Mutating a nanobody against a Marinobacter STAS domain

The target is a STAS domain-containing protein from Marinobacter. Its binding site combines a strand, the loop that follows it and a neighbouring helical surface.

Target sequence: MSTEVPRAQLEAGVLSVFGAIDAHNVAPVRAEGERLVMAASGNLVVDLGGLSSAHSVILSMLLCWSRLAEKQGVSLSFTEAPDRLVSLAALSNLANWLQSRP

Starting nanobody: QVQLVESGGGLVQAGGSLRLSCAASGFTFDPVLTGWYRQAPGKQRELVAAIARGGRPYYADFVEGRFTISRGNAKNTVYLQMNSLSVEDTAVYYCATIGYDTRGFVELYWGQGTQVTVSS

Structure prediction before any mutation:
């Protein structure tokens, strides 16, 4: 289990997400990512390798970021998604959405 | 290239059984999940069952214990045993596999589908 505080950060076109995110702590991370997406001037790679949990709220958060990016004309692509998150996406009929095109 | 070949579909009477097979070849990656989706006329494609890299199975709620997913001896074949079939199970069944490319991006591959028709 990771002990990192859940957060999102943007550096050099890579939006990285860290920590064990669940329904209790997702809201500030979602809001931070929304701010970063709104400030983006180009397409972003979302690096999910720092996640230490897999919950449906994470998929909801990523979907919110994707919808916001779409309104901005910015595309998001997702890399390093943990196996359990990929499985959860498949079980939720979201695997096509998670499939990225850089 | 990854190729997925489904077999085992056909016509069966209600209450009957079918066993679907999905043979995979051409893998250059280790898939996270392999499974079965179905699409009935006028409906969206939906998950039926999947089996994870570690062997854990997953089933949609509508399966209600009637279907069993399993992996073959050579790890490149996945089966769906379908028992107690009803007319509502009539659909095209697609094998799918989900994994990562060498850069860590998610990749999803589909078979061409096999028709399952359940008559009353």
């Amino acid at each position: 289990m990771s002990t990192e505080v859940p957060r999102a950060q943007l550096e050099a076109g890579v939006l990285s997400v860290f920590g064990a995110i669940d329904a209790h702590n997702v809201a500030p991370v979602r809001a931070e990512g929304e701010r970063l997406v709104m400030a983006a001037s180009g397409n972003l790679v979302v690096d999910l390798g720092g996640l230490s949990s897999a919950h449906s709220v994470i998929l909801s958060m990523l979907l919110c970021w994707s919808r916001l990016a779409e309104k901005q004309g910015v595309s998001l692509s997702f890399t390093e998604a943990p196996d359990r998150l990929v499985s959860l996406a498949a079980l939720s009929n979201l695997a096509n959405w998670l499939q990225s095109r850089p | 290239q990854v190729q997925l070949v489904e077999s085992g579909g056909g016509l069966v009477q209600a209450g009957g059984s079918l066993r679907l097979s999905c043979a995979a070849s051409g893998f250059t990656f280790d898939p996270v999940l392999t499974g079965w989706y179905r699409q009935a006329p006028g409906k969206q494609r939906e998950l039926v069952a999947a089996i994870a890299r570690g062997g854990r199975p997953y089933y949609a709620d509508f399966v209600e214990g009637r279907f069993t997913i399993s992996r073959g001896n050579a790890k490149n074949t996945v089966y769906l045993q379908m028992n107690s079939l009803s007319v509502e199970d009539t659909a095209v069944y697609y094998c799918a596999t989900i994994g990562y490319d060498t850069r860590g991006f998610v990749e999803l591959y589909w078979g061409q589908g096999t028709q399952v028709t359940v008559s009353s």

Numbering is sequential along each chain and follows no antibody scheme. The nanobody's CDR3 lies along target S77 to D83 and reaches A95 to Q99, while CDR1, CDR2 and framework residues face the target helix from D83 to L91. Every structure and effect on binding here is computed, not measured. Each variant mutates the best nanobody so far, called the working design, and is compared with it.

Variant 1. L108E puts an acid in place of a CDR3 leucine that rests against target A95 and N96. Predicted affinity is lower. The model cannot place this variant reliably, so its contacts are unknown. A plausible reason is that glutamate must shed water to occupy the leucine's place, and neither target residue offers a positive charge in return.

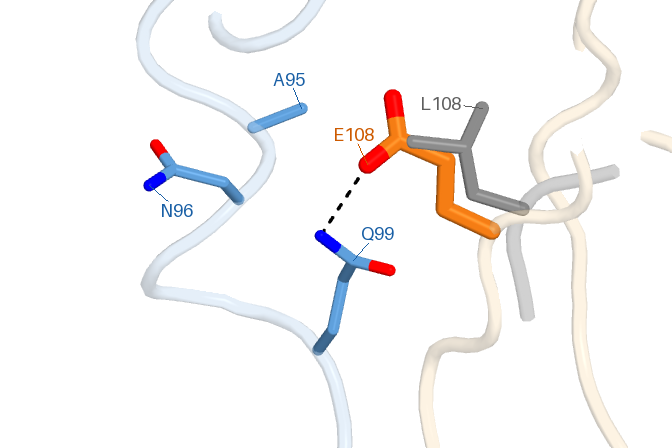
L108E beside target A95, N96 and Q99, with the old side chain gray, the new one orange and target residues blue. Throughout, dashed lines are the polar contacts of just the one model drawn; the text goes by what most predictions agree on, which may be fewer bonds.

Variant 2. F105T shrinks a CDR3 phenylalanine that covers target V45, S77, F78, T79 and S100. The mutation is predicted to be severely damaging, and no dependable binding geometry emerges. Threonine is probably too small and polar to replace a flat ring spread across the target's strands.

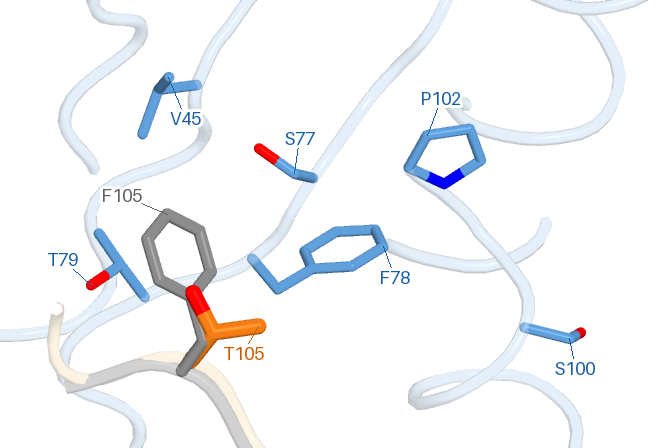
F105T with target V45, S77, F78, T79, S100 and P102.

Variant 3. V106Q replaces the CDR3 valine nestled against target L98 and Q99. It comes out far behind in the prediction, with the nanobody's placement uncertain. This spot likely needs a nonpolar side chain, since burying an amide is costly unless it finds hydrogen-bond partners.

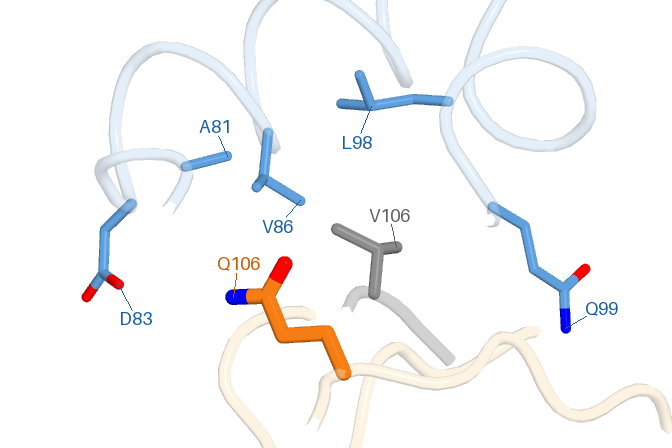
V106Q laid onto the earlier design's pose, near target V86, L98 and Q99.

Variant 4. L33G+F105W removes a CDR1 side chain that grazes target S87 and A90, and enlarges the ring lying over target V45 and S77 to T79. Predicted affinity is much lower. The complex is too uncertain to yield contacts. Tryptophan may be too bulky, or glycine may loosen CDR1, but the pair does not separate these explanations.

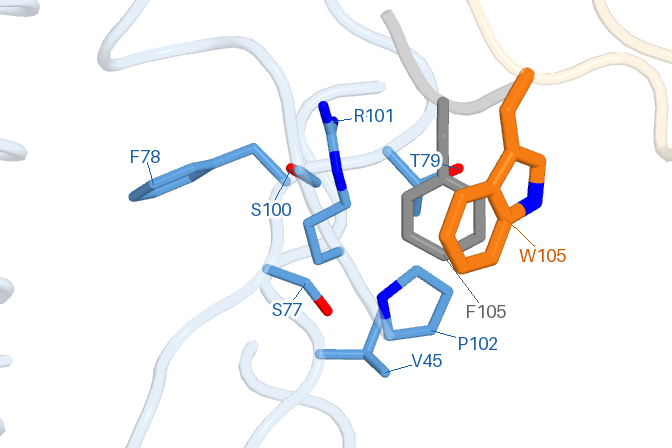
F105W laid onto the earlier design's pose, near target V45, S77 to T79 and S100 to P102.

Variant 5. Y100R exchanges a CDR3 tyrosine that touches target A81 and V86 and hydrogen-bonds to the A81 and D83 backbones and the D83 side chain. The change is predicted to be advantageous and enters the working design. Arginine keeps the bond to the A81 backbone and forms a salt bridge with D83. Pairing with this acid, which binder R53 also engages, seems to outweigh the lost ring contacts.

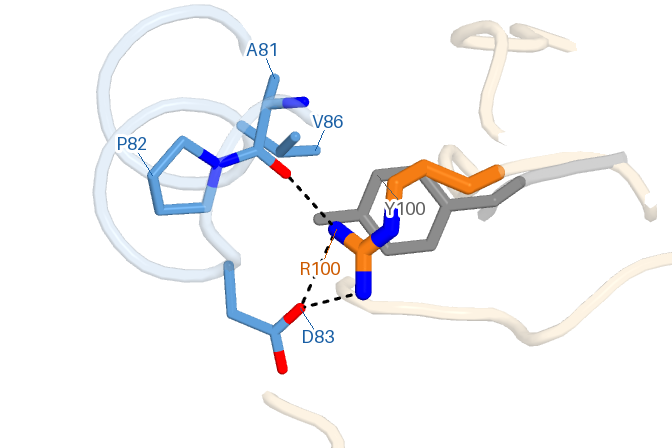
Y100R with target A81, P82, D83 and V86.

Variant 6. P31V+A52D alters a residue in CDR1 and another in CDR2, neither in consistent contact with the target. The pair comes out ahead in the prediction, and both mutations are kept. The new residues make no lasting contact either. Elsewhere, binder E107 gains a salt bridge with target R101, and binder L33 leaves target L91. The loops may settle differently, but the contacts do not show which mutation helps or how.

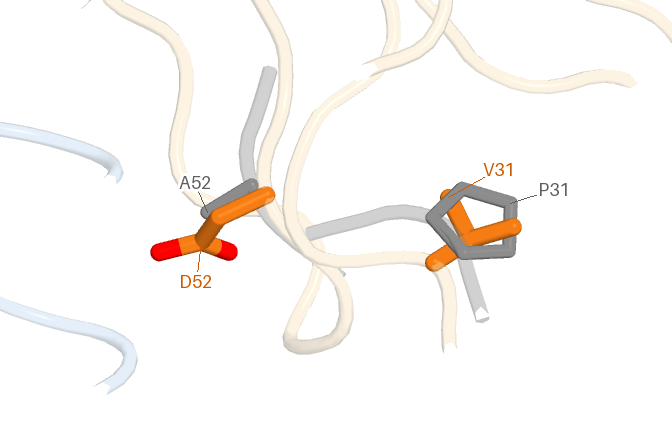
P31V+A52D, with no target residue close enough to draw.

Variant 7. P57T replaces a CDR2 proline that has no regular partner on the target. Predicted affinity is essentially unchanged, so the working design keeps proline. Threonine finds no partner either, suggesting that this side chain matters little to the interface.

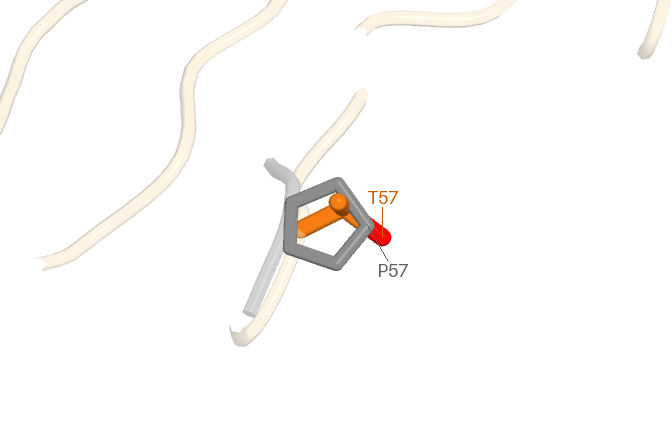
P57T, with no target residue within drawing distance.

Variant 8. E107D+L108Q shortens the CDR3 acid paired with target R101 and replaces the leucine that touches target A95 and N96 and bonds through its backbone to Q99. The pair is predicted to be tolerated but is not adopted. Binder D107 trades the salt bridge for a hydrogen bond to Q99, while Q108 keeps its backbone bond and leans on Q99. Binder L33, R45 and V106 gain contacts with target L91, N93 and F78, respectively, which may offset the losses. Since neutral glutamine is accommodated in this pair, charge looks the likelier problem with L108E.

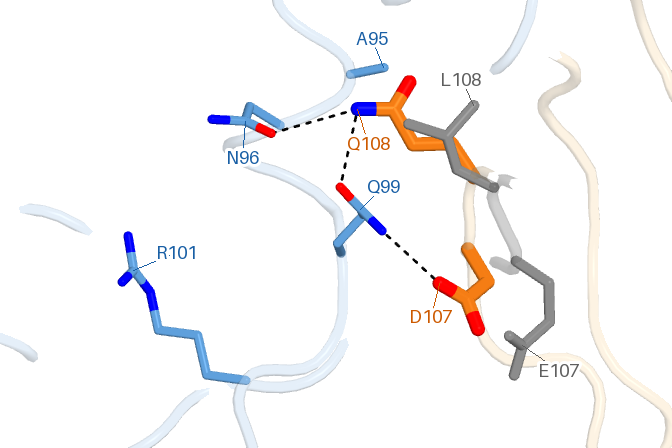
E107D+L108Q with target A95, N96, Q99 and R101.

Variant 9. V32L lengthens a CDR1 side chain that sits against target D83 and V86. This variant falls behind in the prediction. Leucine touches the same residues, and binder F105 and V106 add contacts with target P102 and V86, respectively. The contacts do not explain the loss, though compact valine may fit the helix more comfortably.

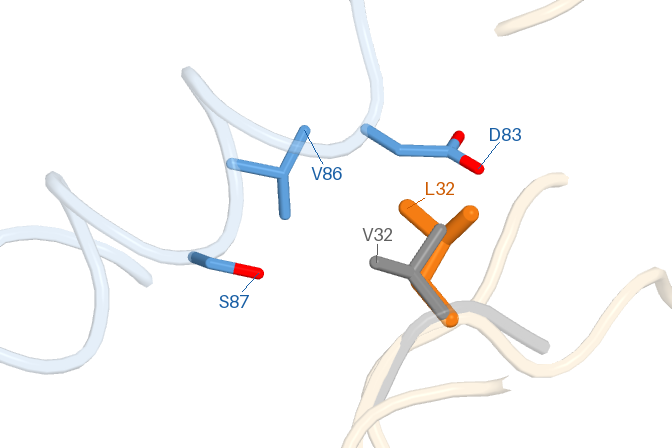
V32L with target D83, V86 and S87.

Variant 10. V106L makes the same extension in CDR3, where valine meets target L98 and Q99. Predicted affinity is higher, and the mutation joins the working design. Leucine retains both contacts, reaches target V86 and makes a backbone hydrogen bond to target R101. Binder L33 and Y58 gain contacts with target V86 and S87, respectively, although binder L108 loses its bond to Q99 and binder R56 nears the like-charged target R84. The longer nonpolar side chain probably fills the space between V86 and L98 better.

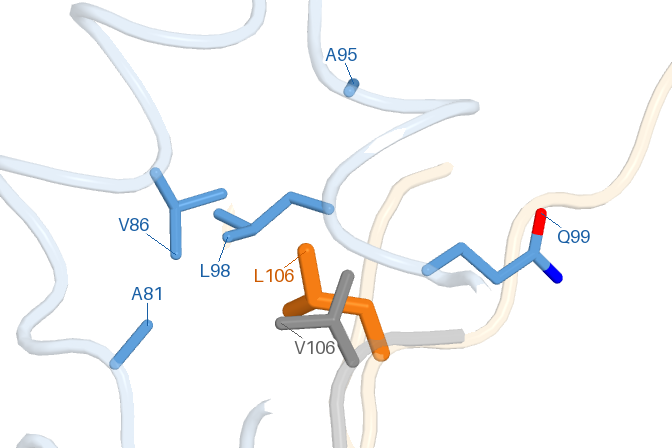
V106L with target A81, V86, A95, L98 and Q99.

Variant 11. L106M+E107D changes the leucine contacting target V86, L98 and Q99, together with the glutamate paired with target R101. The combination is predicted to be damaging. Methionine still touches V86 and L98 but loses Q99 and the backbone bond to R101. Aspartate gives up the salt bridge and only brushes Q99, and binder L33 parts from V86. E107D is tolerated in variant 8, which casts suspicion on the flexible methionine, but the backgrounds differ and either mutation could contribute.

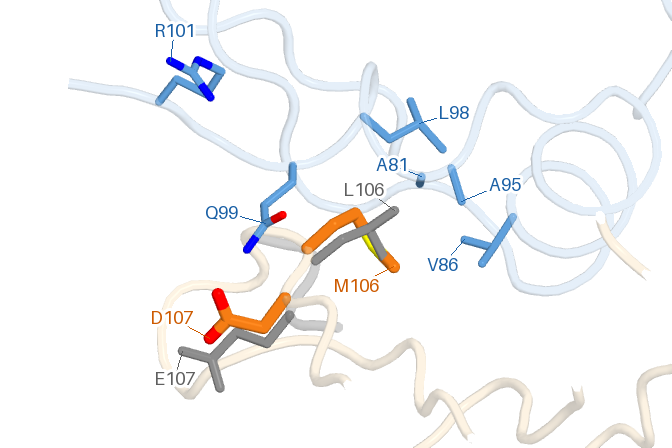
L106M+E107D with target V86, L98, Q99 and R101.

Variant 12. R100H replaces the binder arginine that bonds to the backbone of target A81 and pairs with D83. Predicted affinity is far lower. Histidine keeps the backbone bond and touches target E80 and A81, but no longer engages D83. Short and mostly neutral, it probably cannot provide the interaction with this acid that both tyrosine and arginine supply.

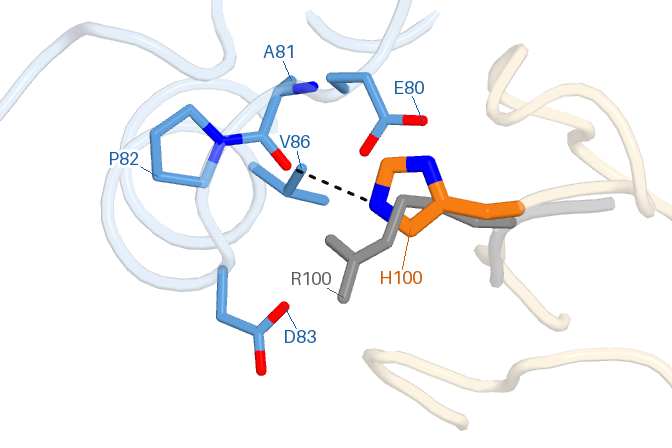
R100H with target E80 to D83 and V86.

Variant 13. G54S adds a small side chain at a CDR2 position with no persistent target contact. The prediction puts it level with the working design, and glycine stays. Serine does not engage the target either, which probably explains the indifference.

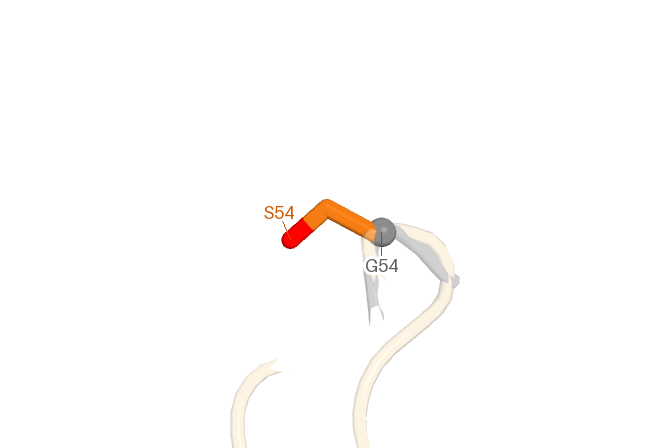
G54S, with no target residue near enough to show.

Variant 14. R56K swaps a CDR2 arginine lying close to the positive charge of target R84. The swap is predicted to be tolerated, with no clear gain, and is not carried forward. Lysine has no stable target contact. Removing the close approach changes little, so any repulsion is probably weak.

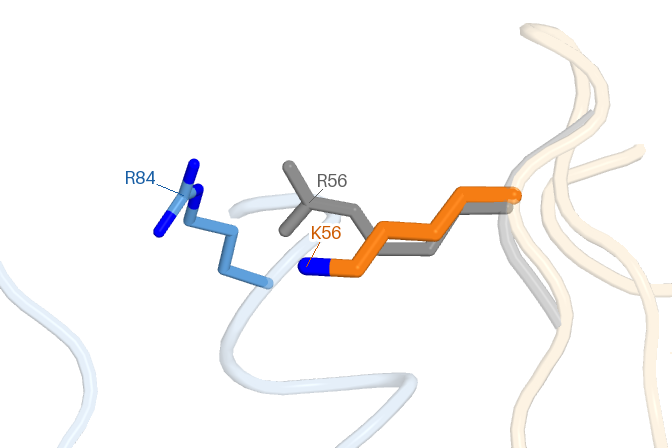
R56K with target R84.

Variant 15. L106P substitutes proline for the leucine that touches target V86, L98 and Q99 and bonds through its backbone to target R101. It comes out far behind in the prediction. The nanobody docks differently, with proline against target S16 and F18. Proline restricts the backbone and lacks both an amide hydrogen and leucine's reach, so it likely disrupts the fit of CDR3.

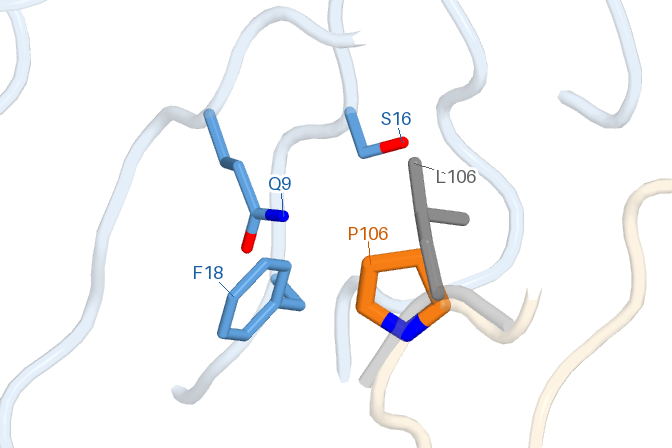
L106P with the old binder laid onto the new pose, near target Q9, S16 and F18.

Variant 16. Y58F+G104T removes the hydroxyl from a CDR2 tyrosine lying on target S87 and L91, and adds a side chain to a CDR3 glycine whose backbone bonds to that of target E80. Together they are predicted to be strongly damaging. Phenylalanine keeps the ring's contacts, and threonine even adds hydrogen bonds to target T79 and E80. However, target R101 loses its salt bridge with binder D101 and its contact with binder F105. Local gains may come at the expense of the wider loop's fit.

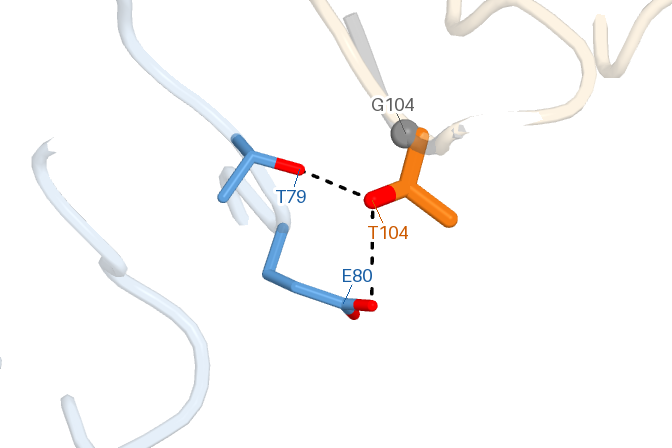
G104T with target T79 and E80.

Variant 17. Y58F alone alters the ring resting on target S87 and L91. Predicted affinity is about the same, and the working design retains tyrosine. Phenylalanine makes the same contacts, so the hydroxyl appears dispensable. This points to G104T as the main liability in variant 16, perhaps because branched threonine disfavors a backbone shape that glycine allows.

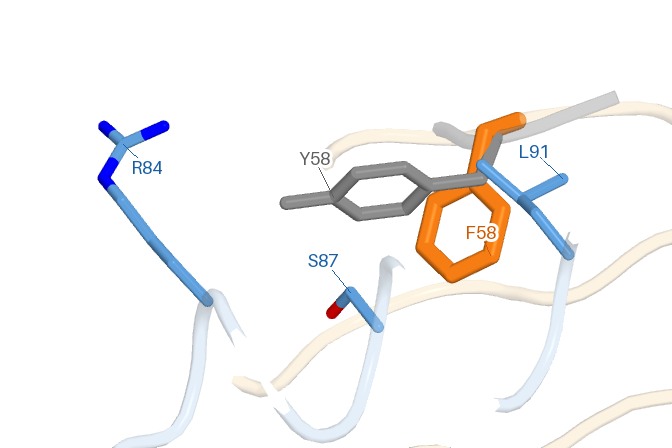
Y58F with target R84, S87 and L91.

The best design overall is variant 10, which carries P31V+A52D+Y100R+V106L. Its predicted affinity is far higher than that of the starting nanobody, and its interface is modelled with confidence.

Final nanobody: QVQLVESGGGLVQAGGSLRLSCAASGFTFDVVLTGWYRQAPGKQRELVAAIDRGGRPYYADFVEGRFTISRGNAKNTVYLQMNSLSVEDTAVYYCATIGRDTRGFLELYWGQGTQVTVSS

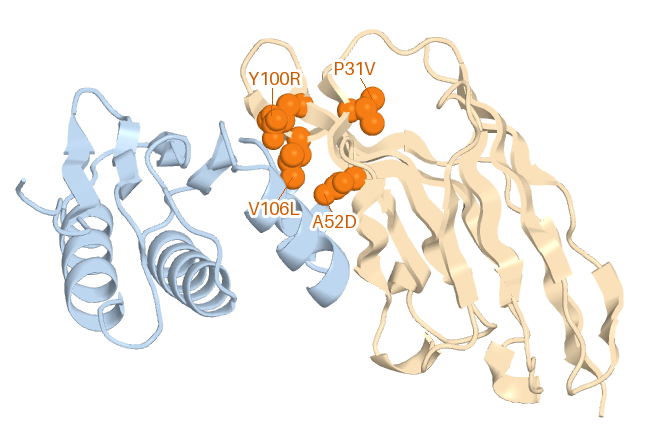
The whole final complex, with the target pale blue, the binder pale orange and side chains that differ from the start as orange spheres.

The predictions favor an interface carried mainly by CDR3. At binder position 100 they prefer arginine, which reaches both the backbone of target A81 and the charge of D83. They favor phenylalanine at 105 over the target's strand, leucine at 106 between target V86 and L98, and probably glycine at 104. An uncharged residue suits position 108, while binder D101 and E107 complement target R101, although the E107 salt bridge appears replaceable. Outside CDR3, valine is preferred to leucine at 32, either tyrosine or phenylalanine serves at 58, and V31 and D52 are favored as a pair. The substitutions tried at 54, 56 and 57 make little difference. The predictions argue against histidine at 100, a small polar residue at 105, glutamine or proline at 106 and glutamate at 108.